# Reading a Binder Interface on THEM4

The target is acyl-coenzyme A thioesterase THEM4.

Target sequence: MKIPDEFQHLTPYNMNSYTDSFVSGKQQKYIELQYYRDENSLKFYARVLFHVETQGAPGIVHGGAIASVLDETMGAVSFLNKMPAVTASLTVNYHRPLPVEKTVYIITQVEKTEGRKIYIIGKMVDKNQRLFADSKGIFVKVPNERIGL

Starting binder, a minibinder of 94 residues: GEDDFDENFADLTDEEIKELIEENKELVQRIKKHMAEMVKWFKKELEELKKGGGKDSEEELKELKEDMEEMKESYPERIKRIEKQNEELKKRLQ

Modelled complex:
């Protein structure tokens, strides 16, 4: 799977700890995902292909499918820091209808942290840098007792 | 790797493997039908853009053609992977 030039130094990343995730788990066959990380930054990346089963309007990826992939990719930054977190807020702006069966790329970045809150931004673009969606999220670090750790 | 179908099926009985092979055949047929529908959809959208003539229609036409080409590559590749999975599943029944 080819990666655009801006991603050429990225390391593929496998999130096996979420094998039952409806976004990236083994049971779903409708969204192809490959994660990448930059070991020298807090950025996290994905290459995404939404198959036709993810459509809302005919031929157009459902906004919820886009949001779920953005949410998972943005949240993965907290996993990289070994601090589980949950989504407290997710805002998605849709700029362009995304056709099914088209490869797109997600770039996420930590904007800031404030105590247990992690503010993360994301965007979804194609190989020509056309913007399909952007997002902002607030993720809250979860104490081990709350998740049984 | 990332799409290790054999690990996903390690605990299946022969009967379950036979069902999955049949389900994959049906899935391939549905994918082929969707591809045909999407080709018709793209052709219709292309004709509508040519009629419109708005200042953005030339850029939209280029983008639609690029998306159509990506679709033409994506559907056959997905079918190929499903058919390869069925080949591996059949080997497990030997």
């Amino acid at each position: 799977m080819k990666i655009p030039d801006e991603f050429q130094h990225l390391t593929p990343y496998n999130m096996n700890s979420y094998t039952d995730s409806f976004v990236s788990g083994k049971q779903q066959k409708y969204i192809e995902l490959q994660y990448y990380r930059d070991e020298n930054s807090l950025k996290f990346y994905a290459r995404v292909l939404f198959h036709v089963e993810t459509q809302g309007a005919p031929g157009i990826v459902h906004g919820g499918a886009i949001a779920s992939v953005l949410d998972e990719t943005m949240g993965a930054v907290s996993f990289l820091n070994k601090m589980p977190a949950v989504t407290a807020s997710l805002t998605v702006n849709y700029h362009r209808p995304l056709p099914v069966e088209k490869t797109v790329y997600i770039i996420t970045q930590v904007e800031k942290t404030e105590g247990r809150k992690i503010y993360i931004i994301g965007k979804m673009v194609d190989k020509n840098q056309r913007l399909f969606a952007d997002s902002k999220g607030i993720f809250v670090k979860v104490p081990n007792e709350r998740i049984g750790l | 790797g990332e799409d290790d179908f054999d690990e996903n099926f390690a605990d299946l009985t022969d009967e379950e493997i036979k069902e999955l092979i049949e389900e994959n055949k049906e899935l391939v047929q549905r994918i082929k039908k969707h591809m045909a529908e999407m080709v018709k959809w793209f052709k219709k959208e292309l004709e509508e853009l040519k009629k419109g003539g708005g200042k953005d229609s030339e850029e939209e036409l280029k983008e639609l053609k690029e998306d159509m080409e990506e679709m033409k590559e994506s559907y056959p590749e997905r079918i190929k992977r499903i058919e390869k999975q069925n080949e591996e599943l059949k080997k497990r029944l030997q």

Every structure and every verdict below is computed: the outcomes reflect predicted interface quality, and no experiment stands behind them.

## Helix 3 and the target's charged loops

I'd welcome your opinion on a double mutant of the starting design, our first current lead: do Glu63 to Arg and Glu70 to Arg, both on the binder's helix 3, push affinity up or down?

Prediction: down. In the lead, Glu63 forms salt bridges with the target's Arg96 and Arg130, and Glu70 forms one with the target's Lys102. The mutant has no reliably modelled pose, so its new contacts can't be read. A likely reason is charge: both substitutions set a positive side chain where the target is already positive. The two came together, so neither can be blamed alone. The starting design remains the lead.

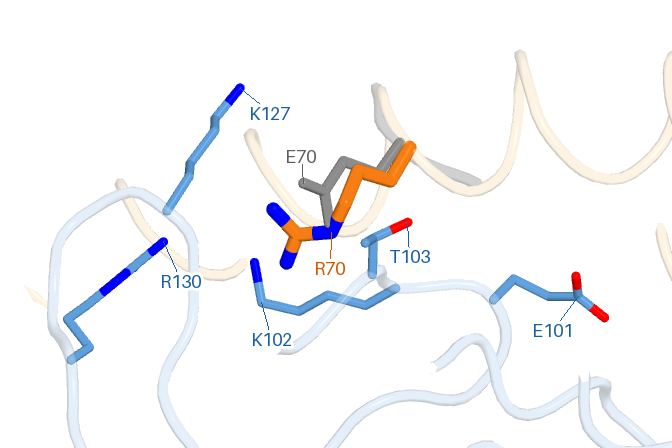
Glu70 to Arg laid onto the earlier design's pose, with the old side chain in gray, the new one in orange, and the target's Glu101, Lys102, Thr103, Lys127 and Arg130 in blue. The close-ups each come from a single predicted structure, whose polar contacts are dashed; some don't hold up in repeat predictions, and the text doesn't count them.

Does the Glu66 to Asp mutant, also on helix 3, represent an improvement in binding to the target?

Prediction: no; binding is about the same. Glu66 hydrogen-bonds to the target's Asn128. Aspartate keeps the negative charge but is one carbon shorter, and it only grazes Asn128. Nearby, the binder's Asp67 also loses its packing against the target's Pro99. The likely inference is that this hydrogen bond contributes little on balance. Glu66 stays in the lead.

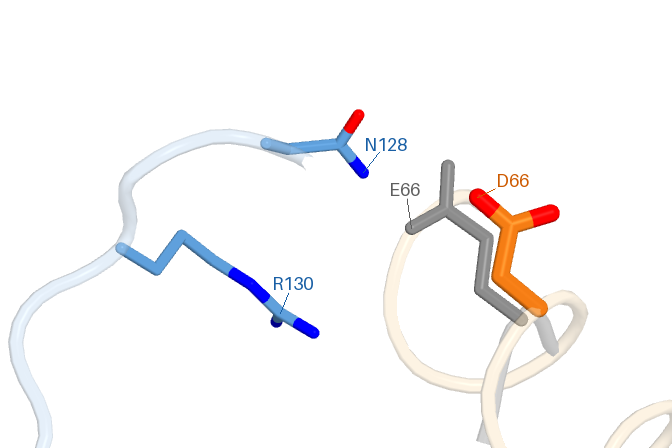
Glu66 to Asp, shown with the target's Asn128 and Arg130.

## Helix 2 beside the Pro58 loop

Classify the effect of Trp41 to Arg, on the binder's helix 2, on interface affinity: enhancing, neutral or detrimental?

Prediction: enhancing. Trp41 makes only slight contact with the target's Pro58, and Arg41 makes equally slight contact with Pro58 and Gly59. Elsewhere, the side chain of the binder's Glu70 gains a hydrogen bond to the backbone of the target's Thr103. The local contacts explain little. Perhaps a large, greasy tryptophan gains too little from such a thin contact, while a charged arginine is at ease near water. Arg41 is carried forward in the new current lead.

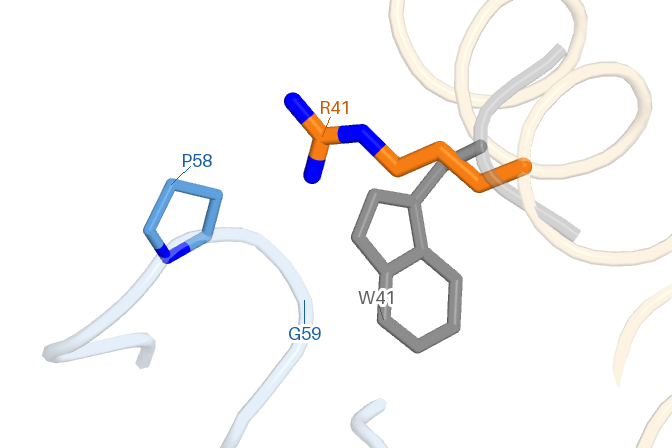
Trp41 to Arg, shown with the target's Pro58 and Gly59.

## Position 74 and the target's Glu101

If we make Ser74 to Arg on helix 3, do we lose affinity?

Prediction: yes, affinity falls. In the lead, Ser74 packs against the target's Glu101 and hydrogen-bonds to it. An arginine should be attracted to a glutamate, yet the mutant gets no trustworthy pose. Opposite charge is evidently not enough here, and the likelier trouble is size: arginine is far bulkier than serine. Ser74 stays.

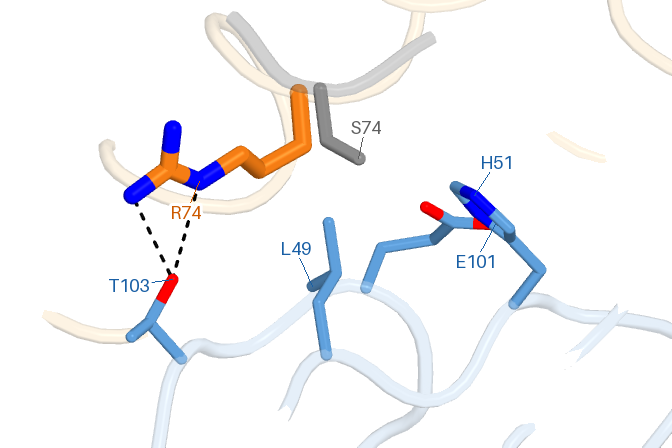
Ser74 to Arg, shown with the target's Leu49, His51, Glu101 and Thr103.

Explain what Ser74 to Phe does to the binding of the binder.

Prediction: it impairs binding severely. Here too the modelled pose is too uncertain to show what the new side chain touches. Phenylalanine is bulky, like arginine, but it also has no polar group with which to replace serine's hydrogen bond to Glu101. That double handicap may be why the predicted loss is larger than with arginine. Ser74 stays in the lead.

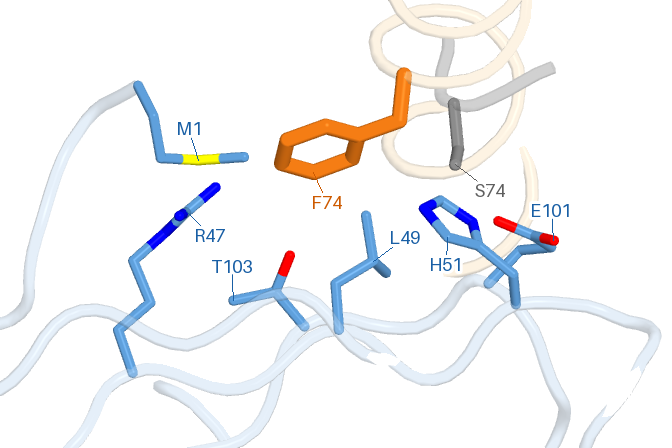
Ser74 to Phe, shown with the target's Met1, Arg47, Leu49, His51, Glu101 and Thr103.

## Position 63 and its neighbors on helix 2

Sort this double mutant into one of three bins, stronger binder, weaker binder or no change: Arg41 to Gln on helix 2, with Glu63 to Arg on helix 3.

Prediction: weaker binder. Arg41 lightly touches Pro58 and Gly59, while Glu63 packs against the target's Arg130 and pairs with its charge. The mutant's pose is not dependable. An arginine at 63 would face Arg130 with like charge, a plausible cause of trouble, but the substitution at 41 may share the blame. Both positions keep their residues from the lead.

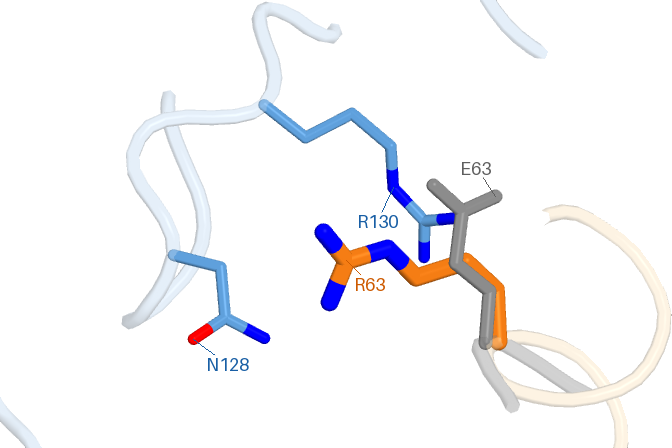
Glu63 to Arg, shown with the target's Asn128 and Arg130.

And Glu63 to Tyr, made alone: does it push the affinity of the binder up or down?

Prediction: up. The salt bridge to Arg130 is gone, but Tyr63 packs against both Arg130 and Asn128. An aromatic ring can lie favorably against an arginine side chain, so the likely inference is that broader packing repays the lost charge pair. Tyr63 joins Arg41 in the new current lead.

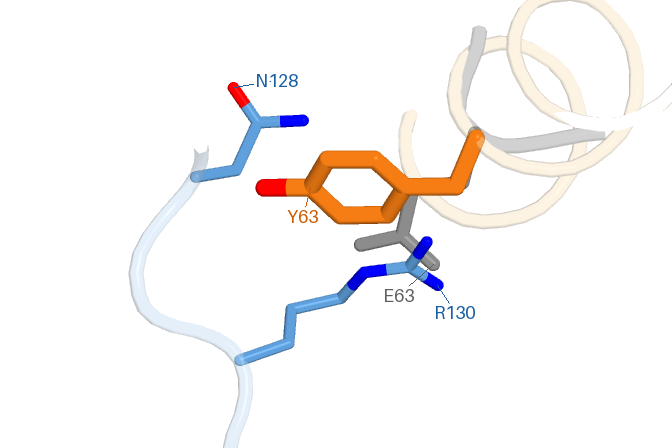
Glu63 to Tyr, shown with the target's Asn128 and Arg130.

Does the mutant carrying both His34 to Ser and Met38 to Asp, on helix 2, represent an improvement in binding to the target?

Prediction: yes, a large improvement. Ser34 still packs on the target's Val52, as His34 did. Met38 packs on the target's Gly59 and Val100, whereas Asp38 hardly reaches them. Meanwhile the binder's Asp67 now sits close to the target's Asp126, a like-charge pairing. None of this accounts for a large gain, and the pair can't be divided into separate credits. Both substitutions are carried forward, so the current lead now has Ser34, Asp38, Arg41 and Tyr63.

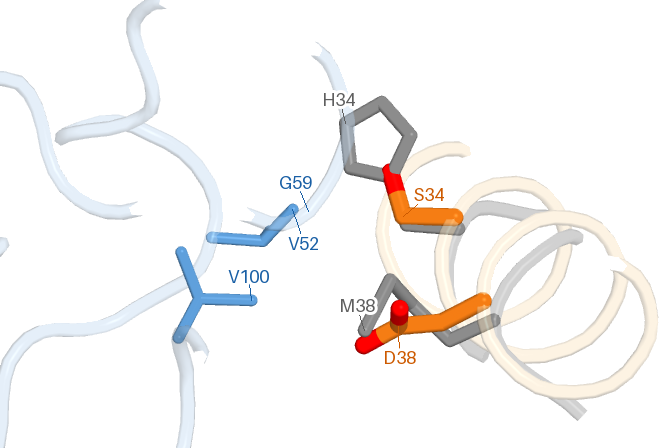
Met38 to Asp and His34 to Ser, shown with the target's Val52, Gly59 and Val100.

## From helix 1 to the middle of helix 3

Classify the effect of Asn8 to Asp, on the binder's helix 1, on interface affinity: enhancing, neutral or detrimental?

Prediction: neutral. Asn8 barely meets the target's Lys26, while Asp8 packs against it and forms a salt bridge. That looks like a gain on paper, yet the outcome hardly moves. Charged groups give up contact with water when they pair, which may cancel the benefit. The lead keeps Asn8.

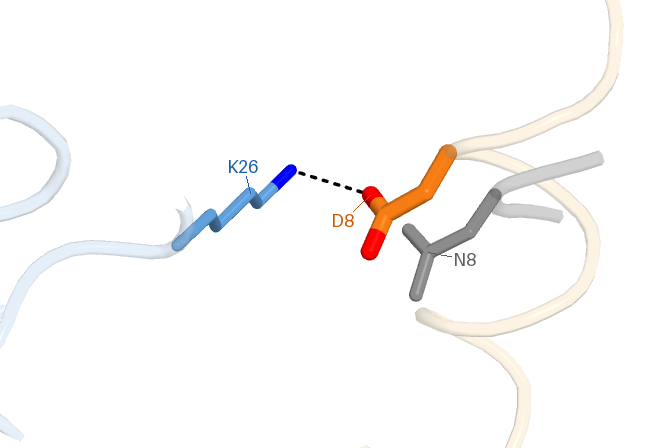
Asn8 to Asp, shown with the target's Lys26.

If we make Arg78 to Tyr on helix 3, do we lose affinity?

Prediction: yes, a great deal. Arg78 packs on the target's His51 and forms a salt bridge with its Glu53. Tyr78 finds no lasting contact, and the whole pose shifts. The binder's Glu70 loses its hydrogen bond to the backbone of Thr103, and its Met71 no longer packs on Glu101. Tyrosine is uncharged, so it can't replace the salt bridge to Glu53, which probably matters here. Arg78 stays.

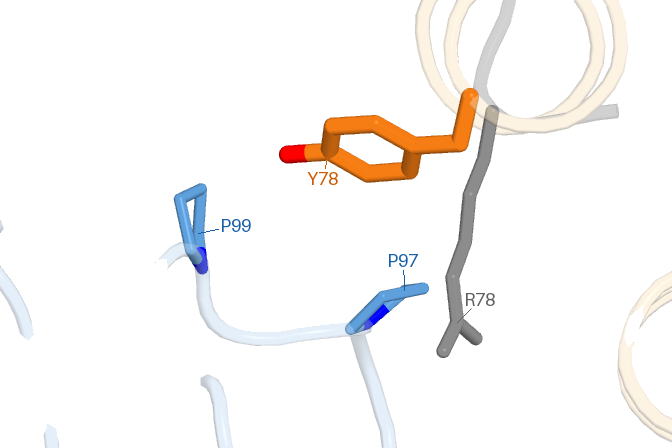
Arg78 to Tyr, with the old binder laid onto the new pose, shown with the target's Pro97 and Pro99.

Explain what Glu66 to Asp does to the binding of the binder, now that the lead around it has changed.

Prediction: it leaves binding about the same. As in the starting design, the hydrogen bond to Asn128 gives way to a slight touch, which suits aspartate's shorter reach. The new surroundings do not make this position more sensitive to the swap. Glu66 stays in the lead.

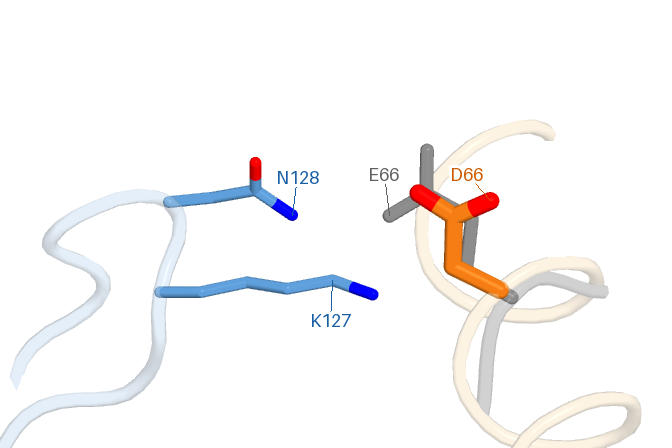
Glu66 to Asp in the later lead, shown with the target's Lys127 and Asn128.

Sort Asp67 to Arg into one of three bins: stronger binder, weaker binder or no change.

Prediction: weaker binder, by a wide margin. Asp67 forms salt bridges with the target's Lys102 and Arg130 and packs on Lys102 and Pro99, despite lying near Asp126. Arg67 keeps only the Pro99 contact. The binder's Glu59 picks up a salt bridge with Arg130, but Tyr63 trades Asn128 for Phe132, and the Glu70 and Met71 contacts with Thr103 and Glu101 disappear. The likely cause is a positive charge placed among positive target residues. Asp67 stays.

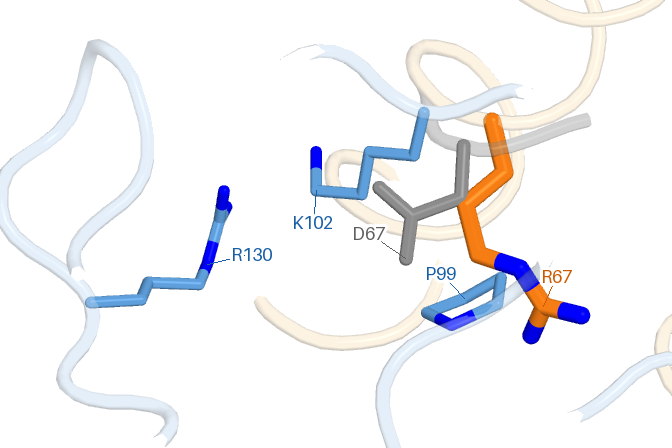
Asp67 to Arg, shown with the target's Pro99, Lys102 and Arg130.

## Helix 2 and the far stretch of helix 3

I'd welcome your opinion on another double mutant, Arg41 to Glu with Met71 to Tyr: does it push the affinity of the binder up or down?

Prediction: far down. In the lead, Arg41 packs on Pro58 and Met71 packs on Glu101. The mutant has no pose firm enough to interpret. One substitution reverses a charge and the other swaps a flexible side chain for a rigid ring, but nothing here shows which does the damage. Arg41 and Met71 both stay.

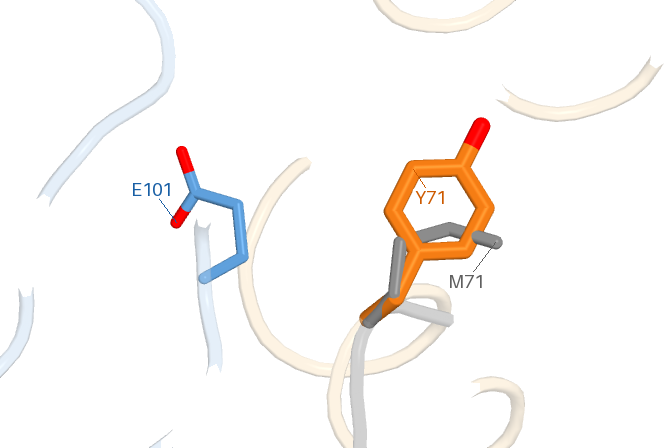
Met71 to Tyr, shown with the target's Glu101.

Does the Arg78 to Ser mutant represent an improvement in binding to the target?

Prediction: no, a marked regression. The model settles on no dependable pose. Serine is short and uncharged, so it can't supply the salt bridge that Arg78 makes with Glu53. The tyrosine tried here shares that lack of charge, which strengthens the inference that charge matters at this position. Arg78 stays.

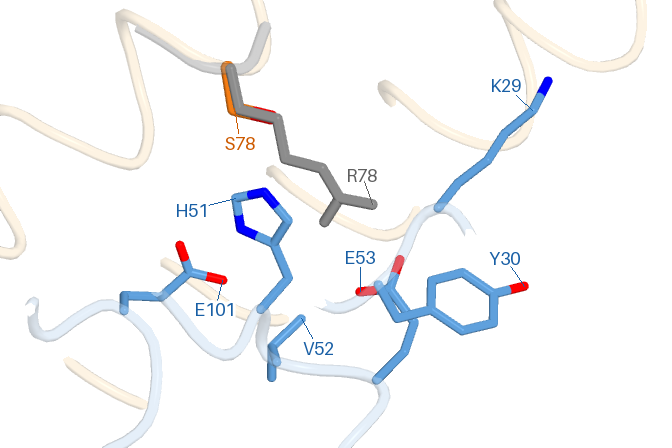
Arg78 to Ser laid onto the earlier design's pose, shown with the target's Lys29, Tyr30, His51, Val52, Glu53 and Glu101.

Classify the joint effect of Ser74 to Leu and Arg78 to Tyr on interface affinity: enhancing, neutral or detrimental?

Prediction: strongly detrimental. The binder adopts a different pose, in which Leu74 packs on the target's Ile60, Pro97 and Pro99, and Tyr78 on its Ala57, Ile60 and Pro97. These new greasy contacts evidently don't make up for the lost polar ones to Glu101 and Glu53. Tyr78 alone already brings a large predicted loss, so leucine's own share is unknown. Ser74 and Arg78 stay.

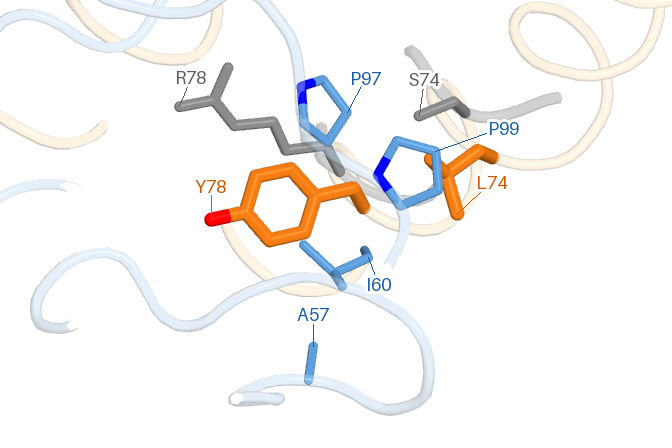
Arg78 to Tyr and Ser74 to Leu, with the old binder laid onto the new pose, shown with the target's Ala57, Ile60, Pro97 and Pro99.

If we make Glu70 to Leu together with Arg81 to His, do we lose affinity?

Prediction: yes, heavily. Glu70 forms a salt bridge with Lys102 and a hydrogen bond to the backbone of Thr103, and Arg81 forms a salt bridge with the target's Glu32. No credible pose emerges for the mutant. Leucine has no charge and histidine is often neutral, so both salt bridges are probably weakened or lost, though the two effects can't be separated. Glu70 and Arg81 stay.

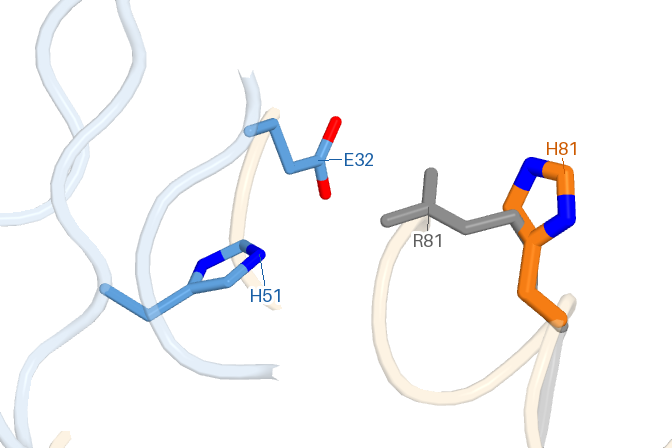
Arg81 to His laid onto the earlier design's pose, shown with the target's Glu32 and His51.

## The whole interface

The best design overall is the mutant that brought in Ser34 and Asp38, on top of Arg41 and Tyr63. It is predicted to be far better than the starting design, with a confidently modelled interface.

Final binder: GEDDFDENFADLTDEEIKELIEENKELVQRIKKSMAEDVKRFKKELEELKKGGGKDSEEELKYLKEDMEEMKESYPERIKRIEKQNEELKKRLQ

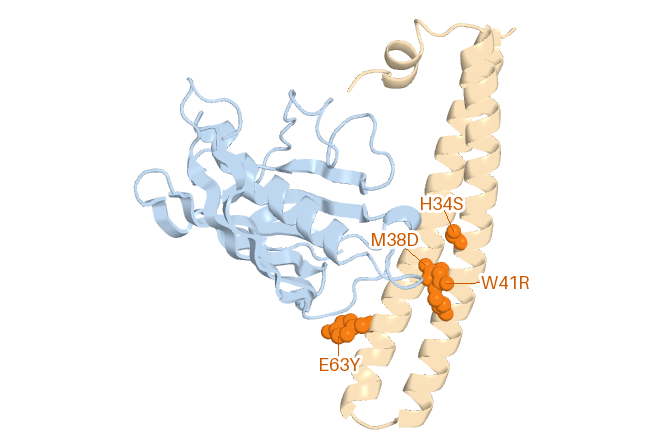
The whole final complex, with the target in pale blue, the binder in pale orange, and the side chains that differ from the start as orange spheres.

## What this target wants from a binder

The predictions favor a helix 3 whose charges answer the target's own. Near Lys102 and Arg130, they favor a negative residue at 67, and probably at 70, where arginine and leucine were tried only in losing pairs. Near Glu53, they favor arginine at 78, since neither tyrosine nor serine holds up alone. Arg81 may play the same part opposite Glu32, but it was tested only alongside another change.

At 74, beside Glu101, the favored side chain is small and polar; arginine and phenylalanine both cost affinity. At 63, tyrosine against Arg130 and Asn128 is preferred to glutamate, and arginine appears only in losing pairs. Position 66 accepts glutamate or aspartate, and position 8 asparagine or aspartate. Met71 and Tyr75 both pack on Glu101, and Tyr75 also on Val52; tyrosine at 71 came only in a losing pair, and 75 was never varied.

On helix 2, arginine is favored over tryptophan at 41, and serine at 34 with aspartate at 38 is favored as a pair, for reasons the contacts leave open. What to avoid is clearer: positive charge facing Lys102 and Arg130, bulk at 74, and loss of the arginine at 78. An added contact is no guarantee of a gain, as the salt bridge at position 8 and the greasy contacts of the shifted pose both suggest.